# Nanobody variants against an Actinomycetes cupin domain protein

An arginine, positively charged and rich in hydrogen-bond donors, sits in a loop of the target, a cupin domain protein from Actinomycetes. An acidic helical turn comes just before it, and nearby strands carry several phenylalanines.

Target sequence: MTTWVLSGDDGRNGLTVARIRVVRPASRRPEDQRVHPGRDWFTVLSGTIELLLGEREVLVHEGEAASFSTMTPHAFGARGGPAEVIAVFDPDGERNHVDA

The binder is a 122-residue nanobody, numbered sequentially rather than by an antibody scheme.

Starting sequence: DVQLVESGGGSVQAGGSLRLSCAASGRTSSIDVMAWFRQAPGKEREFVVAISWKDGSTSYADSVKGRFTISVDNAKDTVYLQMNSLKPEDTAVYYCAAEKKGPPFSPPTYYWGLGTQVTVSS

In silico complex, binder last:
Amino acid sequence: MTTWVLSGDDGRNGLTVARIRVVRPASRRPEDQRVHPGRDWFTVLSGTIELLLGEREVLVHEGEAASFSTMTPHAFGARGGPAEVIAVFDPDGERNHVDA
Amino acid sequence: DVQLVESGGGSVQAGGSLRLSCAASGRTSSIDVMAWFRQAPGKEREFVVAISWKDGSTSYADSVKGRFTISVDNAKDTVYLQMNSLKPEDTAVYYCAAEKKGPPFSPPTYYWGLGTQVTVSS
């Protein structure tokens, strides 16, 4: 998995935009699923993403997007070859709490 | 580094209750999420529940929803798992876990406890 950060390094909005190249299938092991506060969004530029949400699987194809709560155990990977996505995530939830 | 110590495991009959504790020590200010996993003999490790220390939000596996309740005591850096209406299928070693902070989109890395045995007999 290769990541290019697109939003710059100022971090003032509390959001990061990244382009991600995904080459491996998602791990099916539950301990490889992440849980963290927030919400992620991504759109598929090319290929197909398999998004695992606990025991549920969602295929996200080229031109489609997904948004999900990251408190749900999750992992994602490529299905049938490499995929590329644009993702938006909040790596600093503390800034949002302070501002509100 | 963070150390996690589980306690409260034991044997109980089906329909009974147990309360597990996980005490965190060390650099605990770096922990945002605590979780419980379990592993029955011969099976893969299974997610049970997680809680955010920041906003108290929770996520439960479907198999335990409505029966298990997670809570935190921030003053003691301790997480509790109240397990009610226990079934033989709940028999497992229960592991407390805390996620190390890491780069976004990287695979998770956890601090792990040593585990505590829970046995539910018919």
């Amino acid at each position: 998995m290769t990541t290019w950060v697109l939003s710059g390094d100022d971090g003032r909005n509390g959001l990061t935009v990244a382009r991600i190249r995904v080459v491996r299938p998602a791990s099916r092991r539950p301990e490889d699923q992440r849980v963290h506060p927030g919400r992620d969004w991504f759109t598929v530029l090319s290929g197909t993403i398999e998004l695992l949400l606990g025991e549920r699987e969602v295929l996200v194809h080229e031109g489609e997007a997904a948004s999900f709560s990251t408190m749900t155990p999750h992992a994602f990977g490529a299905r049938g070859g490499p995929a590329e996505v644009i993702a938006v995530f909040d790596p600093d939830g503390e800034r949002n709490h302070v501002d509100a | 580094d963070v150390q996690l110590v589980e306690s409260g495991g034991g044997s109980v009959q089906a329909g009974g209750s147990l309360r597990l504790s996980c005490a965190a020590s060390g650099r605990t200010s770096s922990i945002d999420v605590m979780a419980w996993f379990r592993q029955a003999p011969g099976k893969e490790r299974e997610f049970v529940v997680a809680i955010s220390w920041k906003d108290g939000s929770t996520s439960y596996a479907d198999s335990v929803k409505g029966r298990f309740t997670i809570s935190v005591d921030n003053a003691k850096d301790t997480v509790y798992l109240q397990m009610n209406s226990l079934k033989p299928e709940d028999t497992a070693v229960y592991y407390c876990a805390a996620e190390k902070k890491g780069p976004p989109f990287s695979p998770p890395t956890y601090y792990w406890g040593l585990g505590t045995q829970v046995t539910v007999s018919s």

All structures here are predicted, and the outcomes come from scoring their interfaces, not from measurement. Mutations are always in the binder, and each variant is built on and compared with the working design, the best so far. Initially this is the starting nanobody, which has no reliable pose on the target.

## 1. V33E, T58V, S59K

V33E in CDR1, with T58V and S59K in CDR2, scores below the starting design. Neither version docks convincingly, so contacts cannot explain the drop.

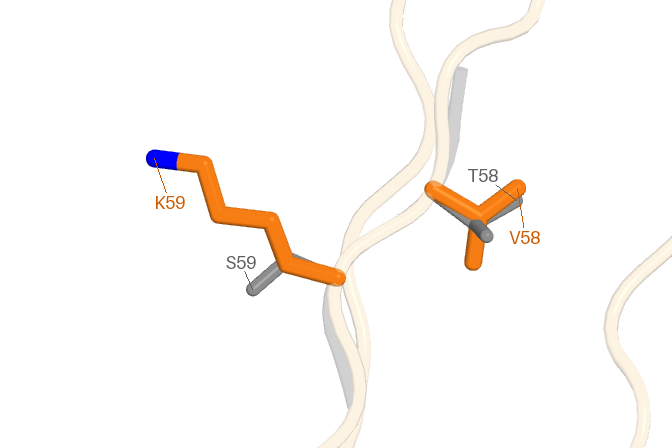
S59K and T58V, with the old binder overlaid on the new pose, old side chains gray and new ones orange; no target residue (blue in these close-ups) is near enough to draw. Only one of the repeated predictions is pictured each time, with dashes for its possible hydrogen bonds; the text follows the consensus of the predictions, so the two can differ.

## 2. S57V, S106D

Combining S57V in CDR2 with S106D in CDR3 is predicted to be neutral. Trading these serines for a branched hydrophobe and an acid leaves the placement uncertain.

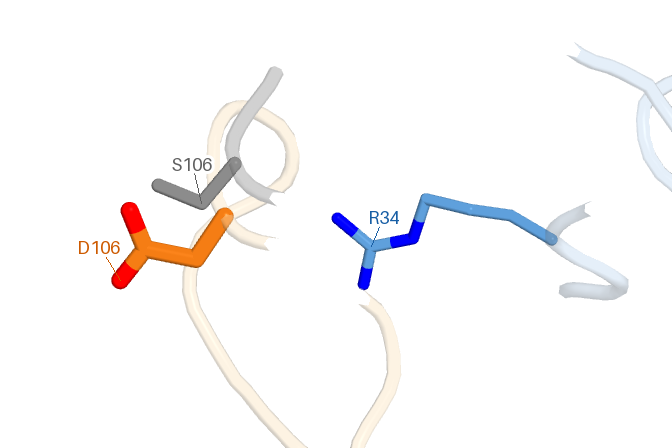
S106D with target R34.

## 3. S106M, Y110R

The CDR3 pair S106M and Y110R scores level with the starting design. Contacts do emerge: the M106 backbone hydrogen-bonds to target R34, and R110 to the backbone of target E31 and Q33. They bring no gain, and the variant is not kept.

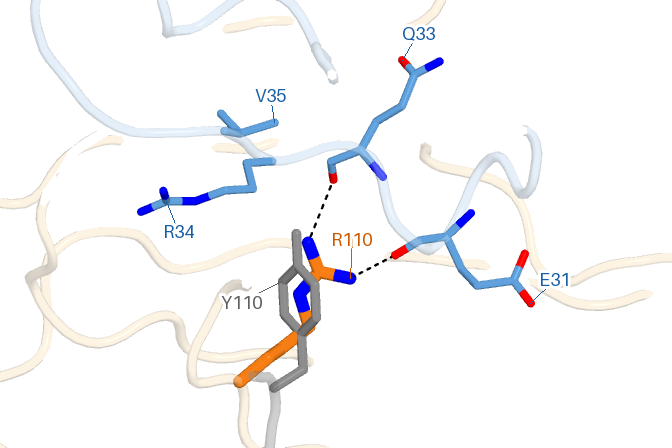
Y110R with target E31, Q33, R34 and V35.

## 4. D55Y, S59G, P104V

D55Y and S59G in CDR2, plus P104V in CDR3, are predicted to be tolerated, with no real change. There is still no dependable pose to interpret.

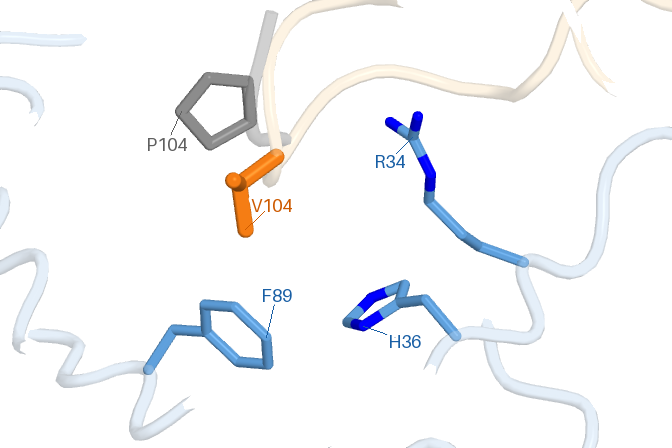
P104V with target R34, H36 and F89.

## 5. S52Y, F105Y, Y110N

S52Y in CDR2, with F105Y and Y110N in CDR3, is predicted to be deleterious. The complex remains ill-defined, so the structure offers no reason.

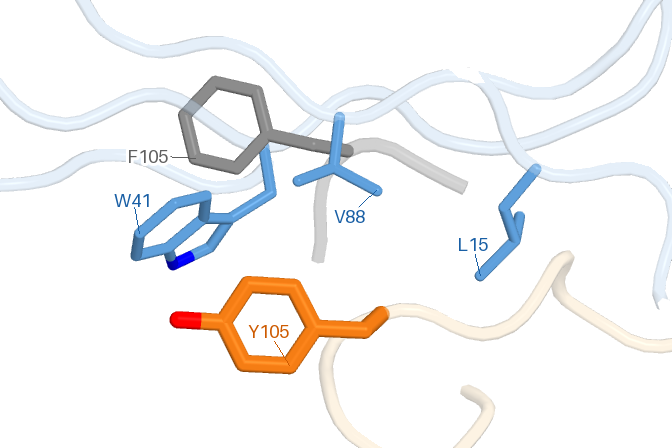
F105Y with target L15, W41 and V88, the old binder overlaid on the new pose.

## 6. E99Q, Y110R

With E99Q and Y110R in CDR3, the nanobody scores far above the starting design and becomes the working design. A defined pose appears, in which Q99 hydrogen-bonds to the backbone of target V35. R110 lies against target E31 and bonds to the backbone of E31 and Q33.

Variant 3 has R110 without a gain, which suggests that Q99 matters, perhaps in partnership with it. Glutamine's amide can donate a hydrogen bond to a backbone carbonyl, whereas a charged glutamate cannot.

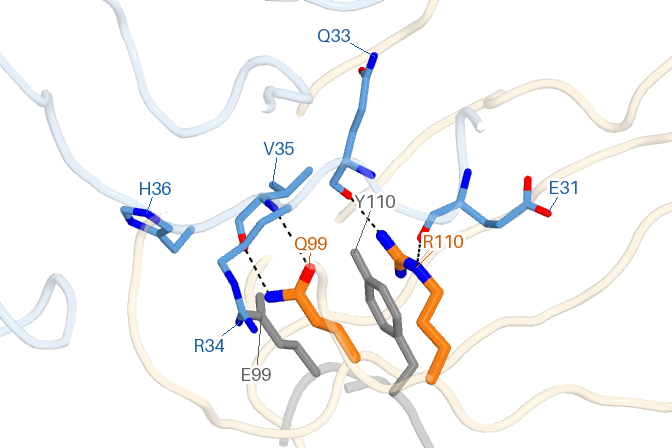
Y110R and E99Q with target E31, Q33, R34, V35 and H36.

## 7. S52G, K100Q, G102S

S52G in CDR2, with K100Q and G102S in CDR3, is predicted to be severely damaging. The pose becomes unreliable. S52 rests on target P37 in the working design, while K100 and G102 only graze target R34. Lost packing or altered loop flexibility could be responsible, as two of the mutations add or remove glycine.

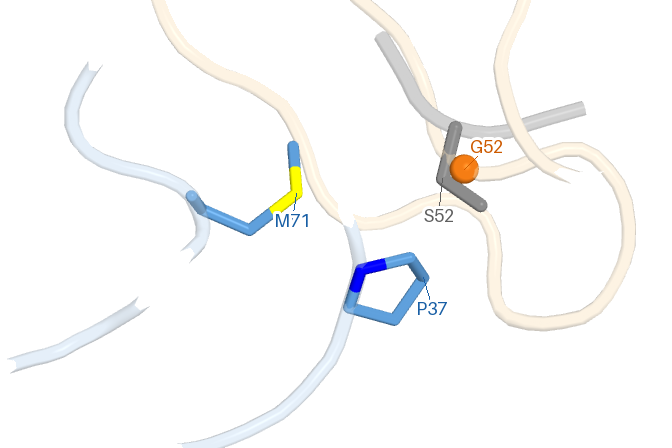
S52G with target P37 and M71.

## 8. K54N, P108W

The variant carrying K54N in CDR2 and P108W in CDR3 scores below the working design. N54 gives up the lysine's salt bridge to target D92 and its contact with E94. P108 fits along target D32, Q33 and R34, but the bulkier tryptophan keeps only R34.

Binder F105 also leaves target M1 and F76 for T16 and A18, and binder D55 comes off target P37. The tryptophan may be displacing CDR3, though its effect is not isolated.

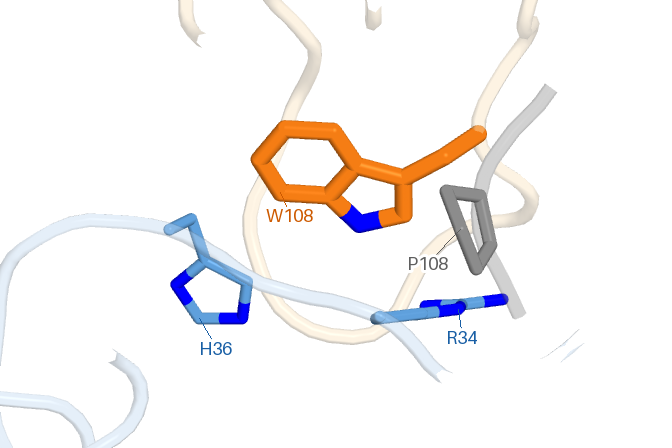
P108W with target R34 and H36, the old binder overlaid on the new pose.

## 9. Q99E, S106V

Q99E and S106V together score far below the working design. The defined pose disappears, taking with it the bonds from Q99 to the target V35 backbone and from the S106 backbone to target R34. This fits a need for the amide at 99, although the branched valine could also strain CDR3.

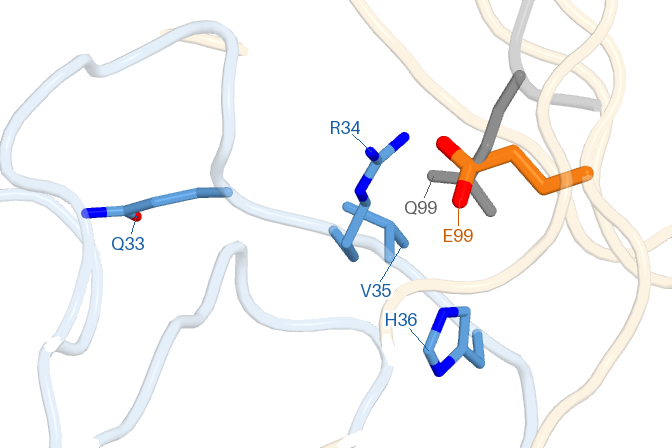
Q99E with target Q33, R34, V35 and H36.

## 10. K54S, S106E, T109D

K54S in CDR2, with S106E and T109D in CDR3, is predicted to be beneficial, and all three carry forward. S54 only brushes target P37, so the lysine's salt bridge to target D92 appears dispensable. E106 retains the backbone bond to target R34, and position 109 has no lasting contact before or after.

The contacts do not explain the gain. A more negative binder surface might suit the nearby arginine.

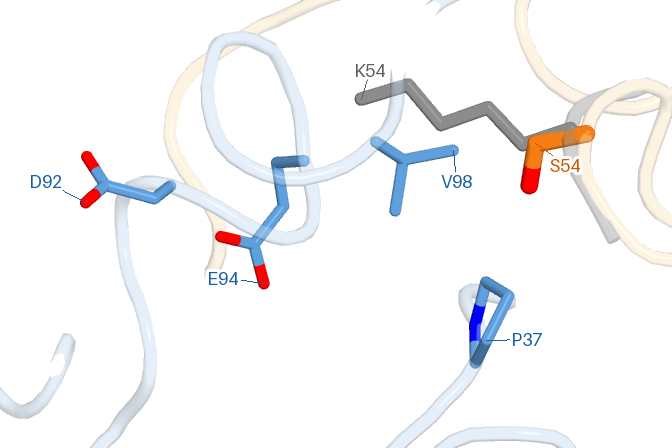
K54S with target P37, D92, E94 and V98.

## 11. K101N, E106L, P107V

Introducing K101N, E106L and P107V into CDR3 is predicted to be strongly deleterious. N101 loses a faint contact with target E94, and L106 keeps the backbone bond to target R34. V107 merely skims R34, whereas the proline sits against target D32.

The pose shifts, breaking the bond from the binder P103 backbone to R34 and pulling framework F37 off target P30. Proline restricts the backbone, so P107 may help hold the loop in register.

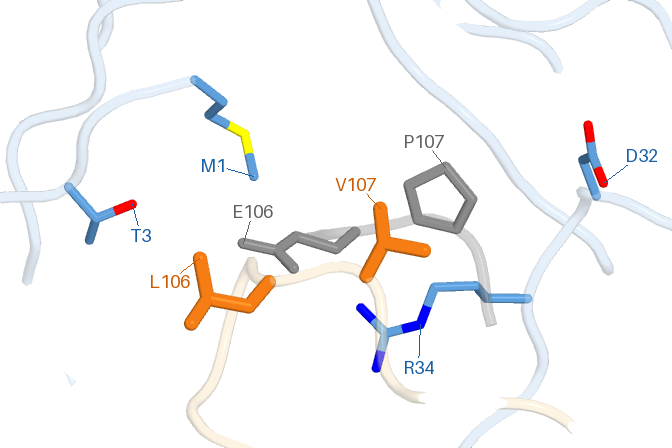
E106L and P107V with target M1, T3, D32 and R34.

## 12. S54N, K100L

S54N and K100L put the variant far below the working design. The old residues touch target P37 and R34 only lightly, and neither replacement holds a contact. Yet the binder moves, and its V33, F37 and P107 lose target V35, P30 and D32, respectively. The small local changes suggest an indirect effect, perhaps on loop shape.

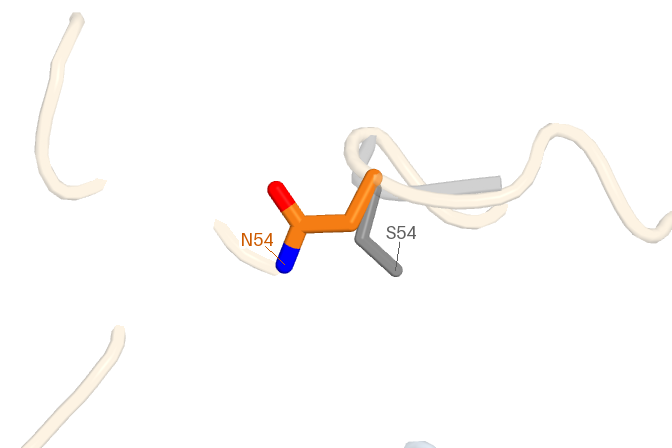
S54N, with the old binder overlaid on the new pose and no target residue close enough to draw.

## 13. S57F, F105M

The pairing of S57F in CDR2 with F105M is predicted to be highly damaging. Despite its size, F57 makes less contact with target M71 than serine does. F105 fills a largely hydrophobic pocket formed by target M1, I20, D40, F76, A87 and F89, of which methionine retains I20, F76 and F89. Binder P107 also parts from target D32. Poorer fit at either mutated position could account for the result.

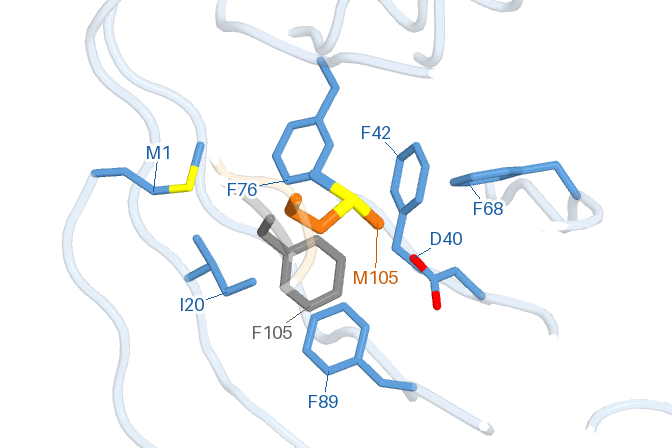
F105M with target M1, I20, D40, F42, F68, F76 and F89.

## 14. P108H, R110Y

P108H with R110Y scores far below the working design. H108 gains a hydrogen bond to target R34 but abandons D32 and Q33. Y110 still touches target E31 and bonds to the Q33 backbone, but lacks the arginine's bond to the E31 backbone.

As the pose shifts, binder D55 and S57 lose target P37 and M71. A compact proline and an arginine able to bridge backbone carbonyls probably suit this acidic stretch better.

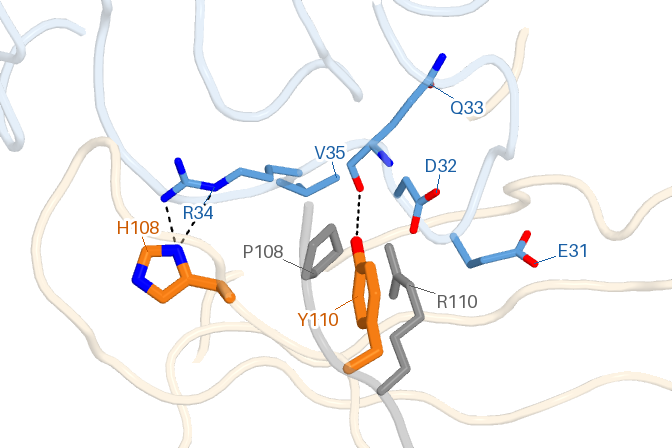
R110Y and P108H with target E31, D32, Q33, R34 and V35.

## 15. S59A, F105S

Together, S59A and F105S are predicted to be very deleterious. No reliable pose survives. Alanine lacks the hydroxyl with which S59 can bond to the backbone of target M71, and a small polar serine is a poor substitute for F105 in the pocket. Either loss could matter.

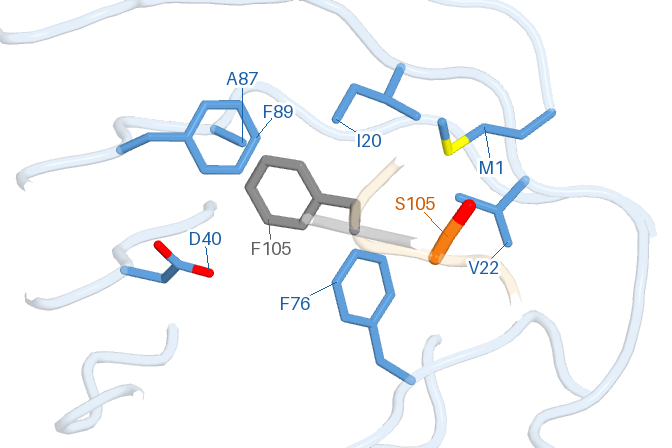
F105S with target M1, I20, V22, D40, F76, A87 and F89.

## 16. D32E, F105L

D32E in CDR1 and F105L are predicted to be advantageous, giving a new working design. Binder D32 scarcely reaches target R34, while glutamate, one methylene longer, forms a salt bridge with it. Binder Q99 now also rests against R34, and binder E106 against target M1.

L105 keeps target M1, F76 and F89 but covers less of the pocket than phenylalanine. The salt bridge is thus a plausible source of the gain, though the mutations are not tested separately.

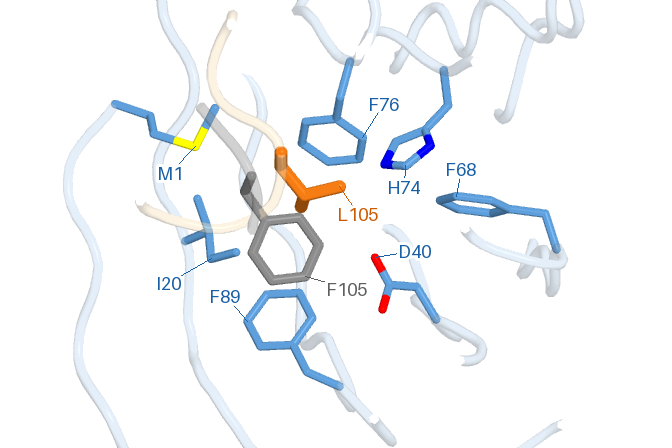
F105L with target M1, I20, D40, F68, H74, F76 and F89.

## 17. L105Y, P108G

With L105Y and P108G, the variant scores below the working design. Y105 keeps target F89 but trades M1 and F76 for T3 and V5. G108 forms a backbone bond to target R34 in place of the proline's packing along D32 to R34.

The pose changes, and the salt bridge from binder E32 to R34 breaks. Flexible glycine may allow CDR3 to slip.

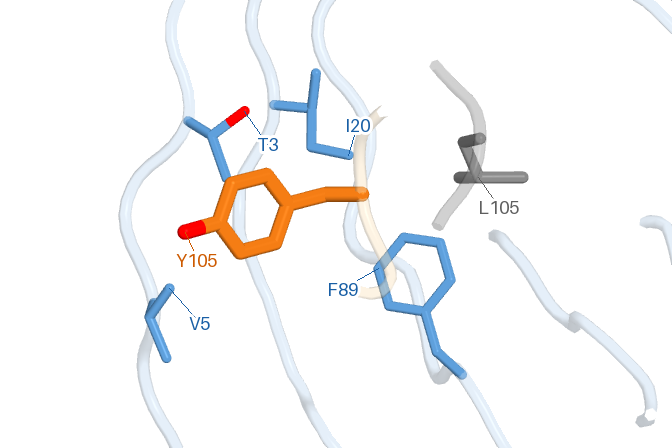
L105Y with target T3, V5, I20 and F89, the old binder overlaid on the new pose.

## 18. T58S, P103W, L105Y

T58S in CDR2, with P103W and L105Y in CDR3, is predicted to be damaging. Position 58 stays in marginal contact with target M71. Here Y105 fills the pocket as phenylalanine does and adds a hydrogen bond to target D40.

However, W103 lies on target T3 and V5 without the proline's backbone bond to R34, and binder E106 loses target M1. These losses may outweigh the fuller pocket, so tyrosine itself need not be at fault.

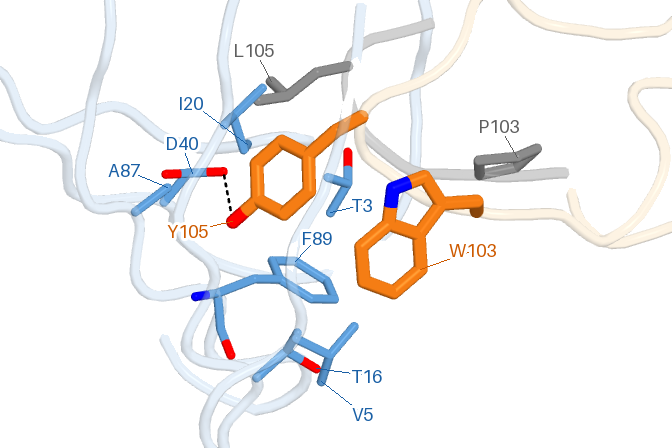
L105Y and P103W with target T3, V5, T16, I20, D40, A87 and F89.

## The final design

Variant 16 is the best overall, scoring far above the start with a confidently predicted interface. It carries D32E, K54S, E99Q, F105L, S106E, T109D and Y110R.

Final sequence: DVQLVESGGGSVQAGGSLRLSCAASGRTSSIEVMAWFRQAPGKEREFVVAISWSDGSTSYADSVKGRFTISVDNAKDTVYLQMNSLKPEDTAVYYCAAQKKGPPLEPPDRYWGLGTQVTVSS

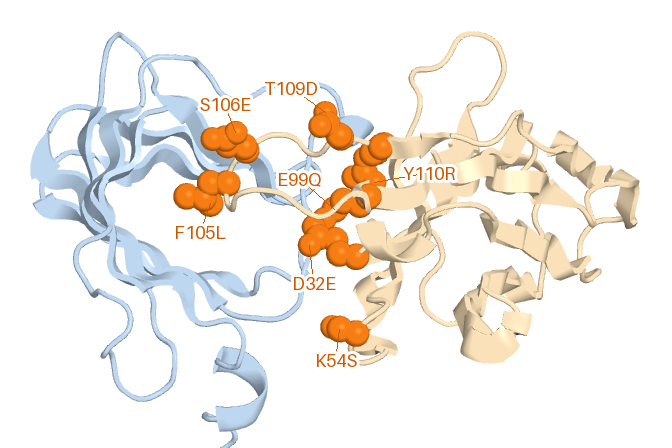
The final complex, with the target pale blue, the binder pale orange and side chains that differ from the start as orange spheres.

## What the target wants

The predictions favor a binder organized around target R34 and the neighboring backbone. Binder E32 supplies an acid long enough to reach that arginine, while the backbones of binder P103 and E106 hydrogen-bond to it. An amide at binder 99 and an arginine at 110 engage the target backbone at V35, E31 and Q33.

At binder 105, they favor a sizeable hydrophobe, leucine or phenylalanine, against target M1, F76 and F89. Small CDR2 residues, notably S52, S57 and S59, suit target P37 and M71. Framework F37, F47 and W112 add aromatic packing on target P30, E31 and P73.

Because mutations come in groups, the cautions are inferences. The predictions disfavor replacing binder prolines 103, 107 and 108, or changing K100. They also argue against an acid at 99, a small polar residue at 105, and extra contacts that come at the cost of the hold on target R34.